Mutating a minibinder against an SMI1/KNR4 family protein

The target is an SMI1/KNR4 family protein with this sequence: MVGCPGLPGFVHEGDPLVDRVVDLDAAAAVLAERAARWRSAGLAVGEMTWRDWEAEWPQPLETDWARVNDPDPLGLITSGSAEALLSVVLFRGGWADVDFFDGLDDGGALPASDIESAADFAARVDQWIVRVFGGLGSVR

The starting minibinder: NSNLSEKEIREIIREIVKEVKKKRRELREKEAEKVVKSGMEEAVRELGADKKTVYKIMIEFLHQ

Here is the predicted structure of the unmutated complex.
Amino acid sequence: MVGCPGLPGFVHEGDPLVDRVVDLDAAAAVLAERAARWRSAGLAVGEMTWRDWEAEWPQPLETDWARVNDPDPLGLITSGSAEALLSVVLFRGGWADVDFFDGLDDGGALPASDIESAADFAARVDQWIVRVFGGLGSVR
Amino acid sequence: NSNLSEKEIREIIREIVKEVKKKRRELREKEAEKVVKSGMEEAVRELGADKKTVYKIMIEFLHQ
Repeated sequence: MVGCPGLPGFVHEGDPLVDRVVDLDAAAAVLAERAARWRSAGLAVGEMTWRDWEAEWPQPLETDWARVNDPDPLGLITSGSAEALLSVVLFRGGWADVDFFDGLDDGGALPASDIESAADFAARVDQWIVRVFGGLGSVR
Repeated sequence: NSNLSEKEIREIIREIVKEVKKKRRELREKEAEKVVKSGMEEAVRELGADKKTVYKIMIEFLHQ
């Protein structure tokens, strides 16, 4: 086979693959691996949802990414006691919209730029969970 | 000022979130954090409603 040892050959400018910093399938696996632990700690962990990058807000949230034409971003909402909330929406370009309510009187966004990989996202998610829900067993 | 229905509260919050999402997309991270915080505070102030109710609806729409 004469082919490419690794890449299909679209390596120049305008290649959509240049904008893919985070593998969202790997990121979904990160969240799935943690969900059982979070639920055991008393959190309500929602379904992972996908959006269509090309669609305008508001758009339907899909739980089956295969039903989405261009799946990006990936979202998960987690809630805790007193209805504390953490909303994570991760974009494949390496940033997230991360919004919270602490269940009392504080809410807002958390820093979520320069995410380099699914492993980096894993570390950030663990930090966000601690920040909002008070350290569910110090998840590492 | 008035006793708004849940539907009316949600529509007001939806319009605030629409503007927050637009500005957030245009701004650097620290400024975007301020826009989200300001939108939450504006929604509470404008509606005169319980923070828990308002923030839950805000996060619901921001998550979409």

All structures and outcomes here are computed predictions, with no binding measurements behind them.

What happens if A32S puts a hydroxyl on the binder's second helix?

Prediction: The complex is about as stable as before. Neither alanine nor serine keeps up a contact with the target, and the starting design remains the incumbent, the best so far and the base for each new design.

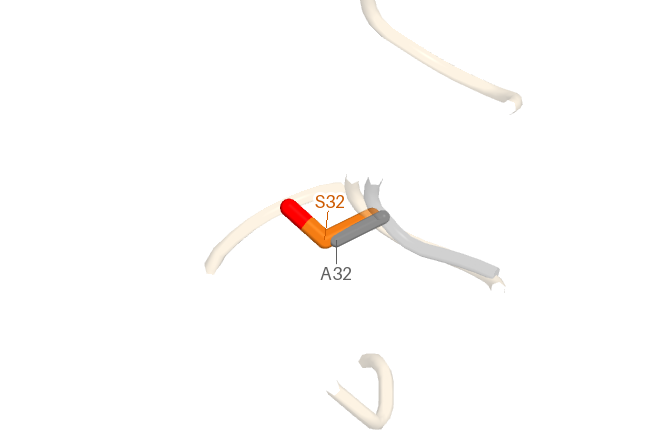
A32S, with the old side chain gray and the new one orange; target residues, otherwise blue, are too distant to be drawn. The close-ups each come from a single predicted structure, whose polar contacts are dashed; the text follows the consensus of the predictions, so the two can differ.

How about R24E, E33A and Y55W, in the first, second and third helices respectively?

Prediction: This is a far poorer predicted binder. Binder R24 forms salt bridges with target D97 and D99, whereas glutamate brings negative charge to those acids, probably repelling them. A33 loses target P111, while W55 keeps the tyrosine's partners. The charge reversal is the chief suspect, though it is not isolated.

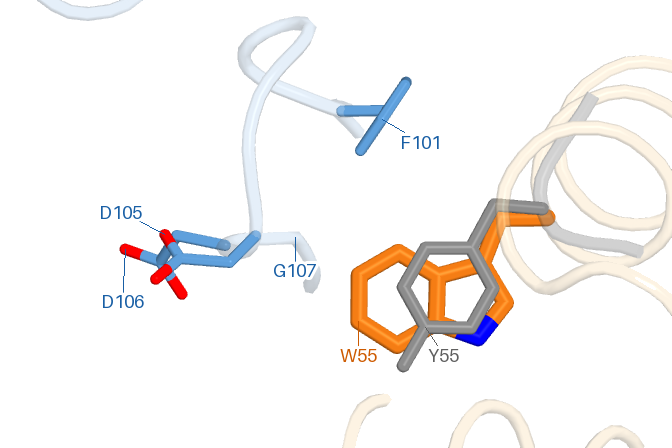
Y55W beside target F101, D105, D106 and G107.

Suppose we combine K21I in the first helix, K37R in the second, and K56G and I59A in the third?

Prediction: These mutations are predicted to destabilize the complex severely. No reliable bound arrangement emerges, so only the old contacts offer clues. Glycine cannot replace binder K56's salt bridge to target E83, and alanine probably leaves a gap where I59 meets target L85, F100 and F101.

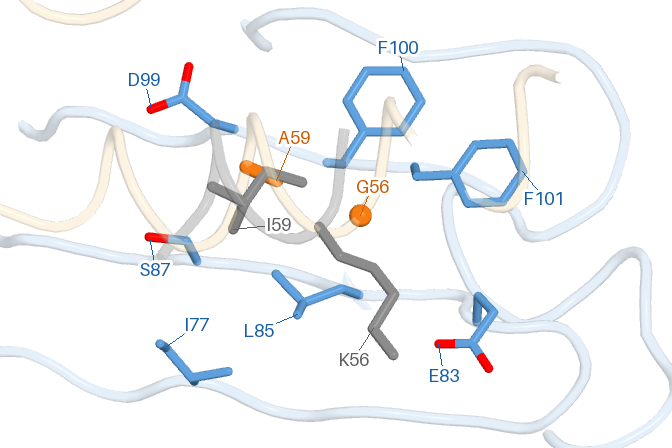
I59A and K56G near target E83, L85, F100 and F101.

What do K18H in the first helix and L62I and H63K in the third do?

Prediction: They make a much poorer predicted binder. H18 and I62 retain their respective target partners, W57 and D99. Binder H63 lies against target G75, L76 and I77 and hydrogen-bonds to R51 and S87. Lysine occupies the same site but trades those bonds for one to target T49, suggesting that a flexible amine substitutes badly for the ring.

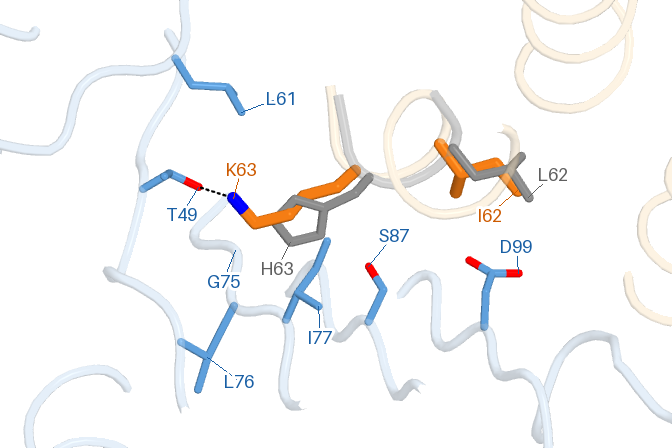
H63K and L62I with target T49, I77, S87 and D99.

And M40Y alone, in the second helix?

Prediction: Tyrosine is predicted to stabilize the complex. Like methionine, it rests against target G107 and G108, and it adds a hydrogen bond to the backbone of target F100. A flat ring with a polar tip plausibly suits a surface where glycines leave backbone exposed. This design becomes the incumbent.

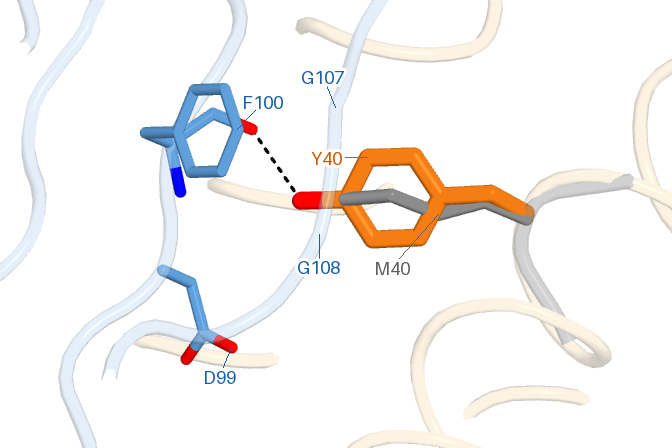
M40Y beside target D99, F100, G107 and G108.

What follows from K37L and Y40E in the second helix, with K52R and K56Y in the third?

Prediction: The complex is expected to be greatly destabilized. L37 and Y56 forfeit salt bridges to target D106 and E83, respectively. E40 drops the tyrosine's backbone hydrogen bond and approaches target D99, another likely repulsion between acids. A new bridge from R52 to target E83 apparently cannot compensate.

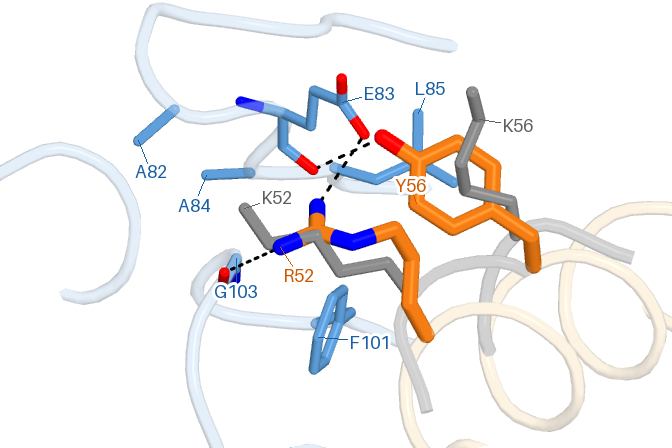
K56Y and K52R near target E83, L85, F101 and G103.

Where do we land with R14K in the first helix, E29L in the following loop and Y55L in the third helix?

Prediction: We get a far poorer predicted binder. K14 still meets target W57, but L29 exchanges hydrogen bonds to target A112 and S113 for contact with W95. Binder Y55 spans target F101, D106 and G107, whereas leucine reaches only G107. The lost aromatic surface may matter, though the mutations' effects are entangled.

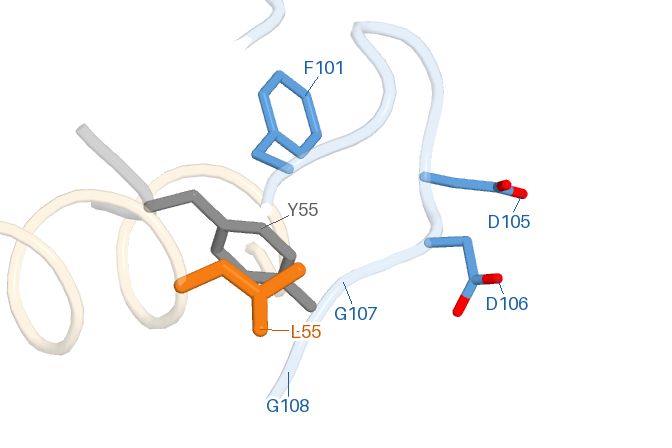
Y55L with target F101, D106 and G107.

What if E29G simply removes that loop side chain?

Prediction: Modelled stability hardly changes. Glycine gives up contact with target P111 and the hydrogen bonds to A112 and S113, so these appear dispensable, or else the loop's extra freedom offsets their loss. The M40Y design stays the incumbent.

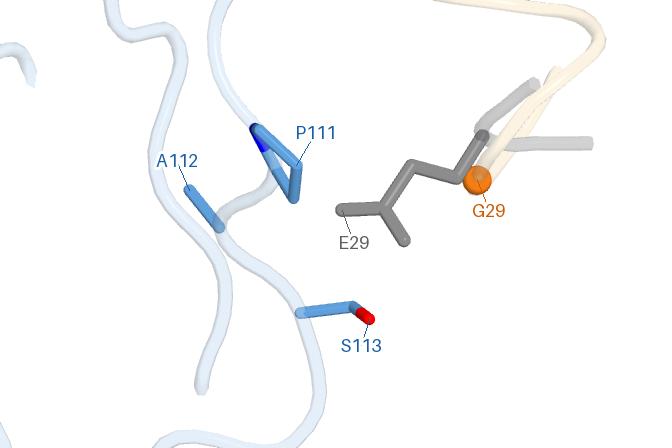
E29G beside target P111, A112 and S113.

How does R24M in the first helix fare alongside K52V and I59F in the third?

Prediction: The trio is predicted to destabilize the complex sharply, and the binder cannot be placed with confidence. Methionine has no charge to pair with target D97 and D99, and phenylalanine may be too bulky for isoleucine's place against target L85, F100 and F101. Both explanations rest on the incumbent's structure.

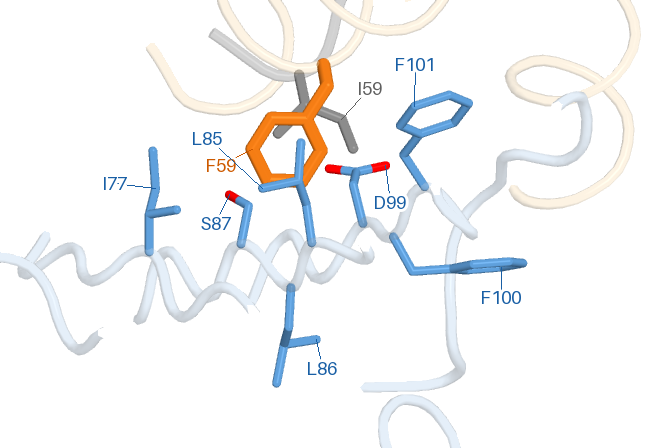
I59F among target L85, D99, F100 and F101.

What would you expect of K18W and R24K in the first helix, plus H63L in the third?

Prediction: The result is a much poorer predicted binder. W18 stays against target W57. K24 bridges to target D97 but no longer to D99. L63 touches target L61, G75 and I77 without histidine's hydrogen bonds to R51 and S87, hinting that this site needs more than hydrophobic contact.

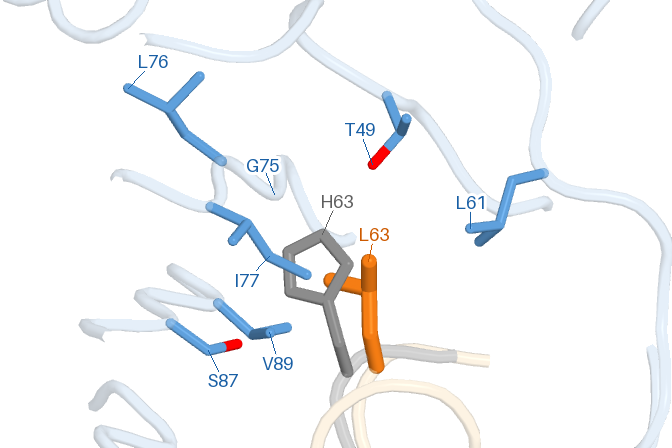
H63L near target L61, G75, I77 and S87.

And if H63L comes with I59N and F61W, all in the third helix?

Prediction: A large destabilization of the complex is predicted. L63 again lacks histidine's hydrogen bonds, and polar N59 loses target F100 and F101. W61 engages target W57 more fully than phenylalanine does and reaches P58, but that gain seems too small to cover the losses.

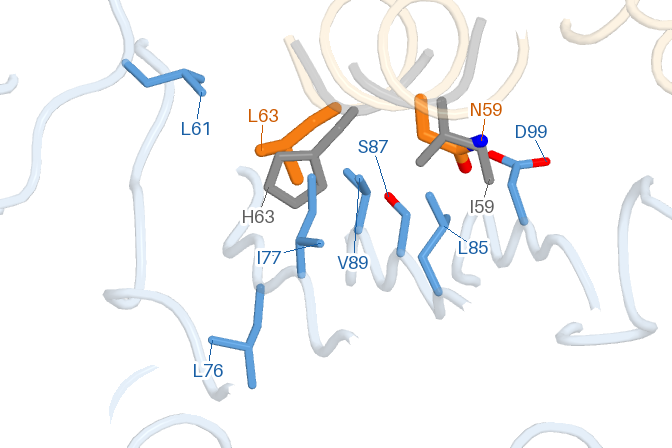
H63L and I59N with target I77, L85 and S87.

What comes of R24K in the first helix, E29N in the loop and Y55R in the third helix?

Prediction: This design is a far poorer predicted binder. Here K24 keeps the bridges to target D97 and D99. N29 lets go of the target, but glycine does so without net cost. Suspicion therefore falls on R55, which gains a salt bridge to target E83 while abandoning D106 and G107.

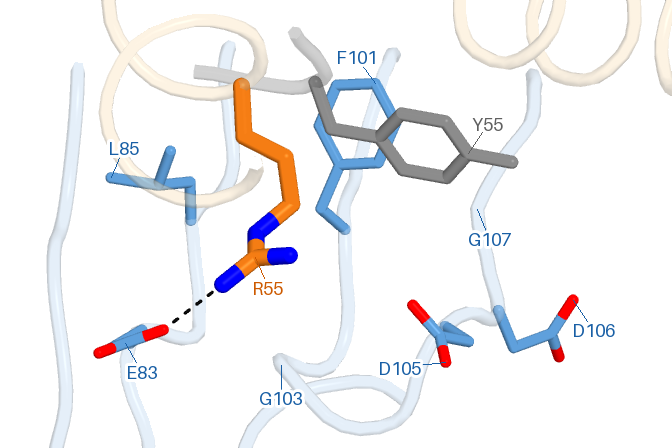
Y55R beside target E83, F101, D106 and G107.

What about K18I in the first helix and F61Y in the third, together with E29G and A32S?

Prediction: The combination is predicted to stabilize the complex, and all four mutations enter the incumbent. I18 keeps contact with target W57, and Y61 settles against that tryptophan, which F61 only grazes. In the loop around G29, binder R28 gains a hydrogen bond to target G93's backbone, and K30 a salt bridge to target D114. Binder K52 also pairs with target E83, while K37 loses its bridge to target D106. Since E29G and A32S are each neutral alone, better packing around W57 is a plausible contributor, but no single mutation can claim the gain.

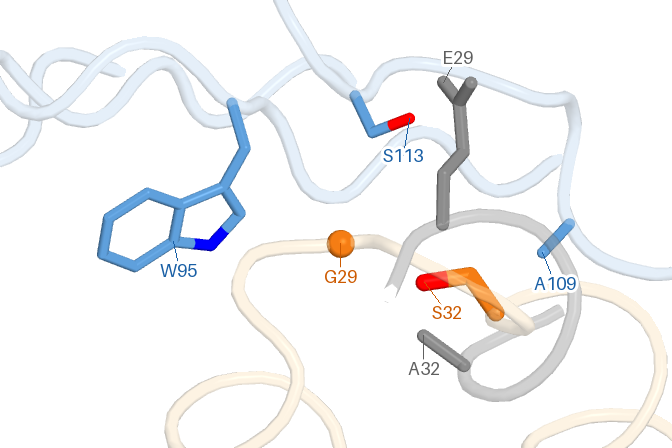
E29G and A32S near target W95, A109 and S113, with the old binder overlaid on the new pose.

How do V17R, R24K and R25Y in the first helix work out with Y55T in the third?

Prediction: They yield a much poorer predicted binder, with no dependable bound structure. In the incumbent, V17 and R25 lie against target W57 and W53, respectively, R24 pairs with target D97 and D99, and Y55 covers target F101 and D105 through G107. Threonine is probably too small for that span, though any of the mutations could contribute.

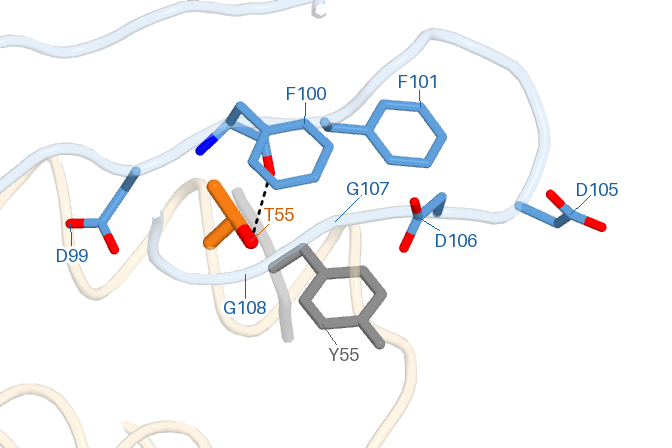
Y55T with target F101, D105, D106 and G107.

What is the effect of G39A, V44F and R45K, all in the second helix?

Prediction: This is a better predicted binder and becomes the incumbent. None of these positions has a lasting target contact before or after, so the contacts do not explain the gain. Alanine favors helices more than glycine does and might steady the binder's fold, but that is conjecture.

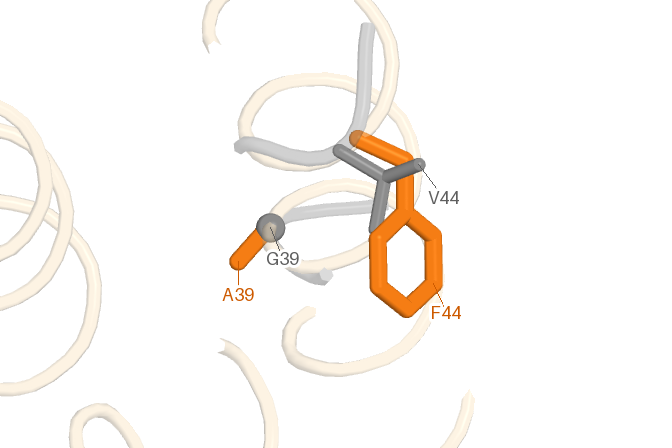
G39A and V44F, with no target residue near enough to draw.

Suppose we make R25V in the first helix, K30E in the loop, K52N in the third helix and Q64L at the tail?

Prediction: The design is neither a better nor a poorer predicted binder, so the incumbent stands. V25 leaves target W53, E30 faces target D114 with like charge, and N52 replaces a salt bridge to target E83 with a hydrogen bond. L64 adds contact with target L61 and a backbone hydrogen bond to R51, perhaps balancing those costs.

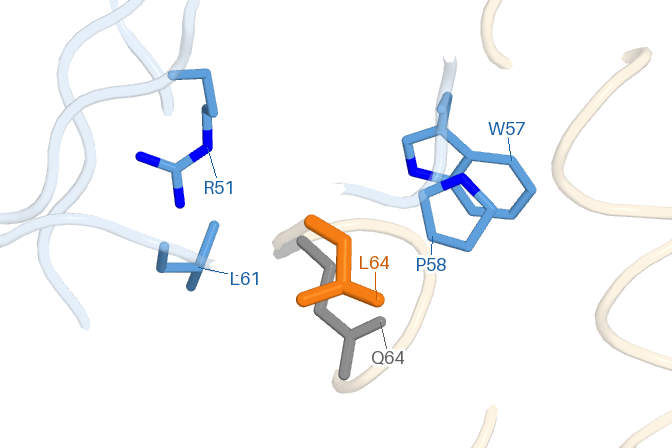
Q64L beside target R51, W57, P58 and L61.

What does R25K do by itself in the first helix?

Prediction: It leaves the computed stability about level and is not kept. Lysine lies against target W53 as arginine does, so either long, positive side chain seems to suit that aromatic surface.

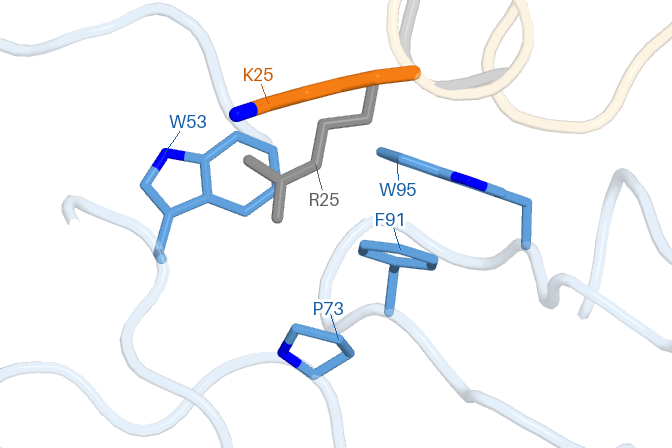
R25K near target W53, P73, F91 and W95.

And G29I by itself, in the loop?

Prediction: Isoleucine is predicted to destabilize the complex, and glycine stays. I29 merely brushes target S113, while binder R28 loses its hydrogen bond to target G93 and K30 its bridge to target D114. A branched residue may prevent the loop shape that positions those neighbors.

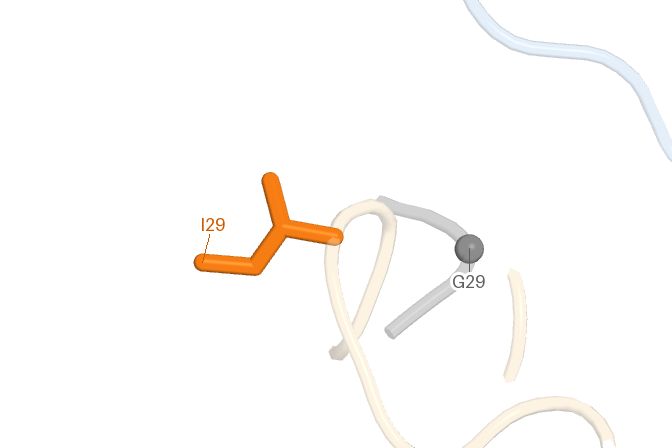
G29I, with the old binder overlaid on the new pose and no target residue close enough to show.

The best design overall carries K18I, E29G, A32S, G39A, M40Y, V44F, R45K and F61Y. It is a far better predicted binder than the start, and its interface is modelled with confidence.

Its sequence: NSNLSEKEIREIIREIVIEVKKKRRELRGKESEKVVKSAYEEAFKELGADKKTVYKIMIEYLHQ

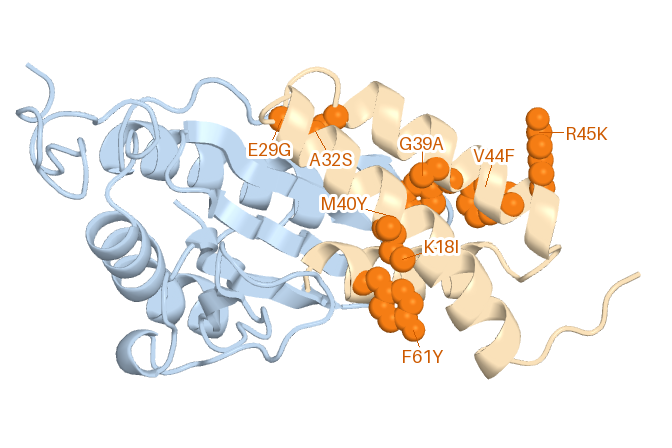
The whole final complex, with the target pale blue, the binder pale orange and side chains that differ from the start as orange spheres.

So what does this target want from a binder? In the third helix, the predictions favor tyrosine at 55 across target F101, D106 and G107, a medium-sized hydrophobic residue such as I59 against target L85, F100 and F101, and histidine at 63 to hydrogen-bond with target R51 and S87. In the first helix, they favor arginine at 24 opposite target D97 and D99. Every design that alters one of these is a far poorer predicted binder, though always with other mutations present.

Around that core, the favored design surrounds target W57 with side chains including V17, I18 and Y61, offers K52 and K56 to target E83, and keeps a flexible glycine at 29. Tyrosine is favored over methionine at 40, although it holds no steady target contact in the final model, and changes away from the interface can help too. The predictions argue against acids facing target D97 and D99, smaller residues at binder positions 55 and 59, giving up H63's hydrogen bonds, and isoleucine at 29.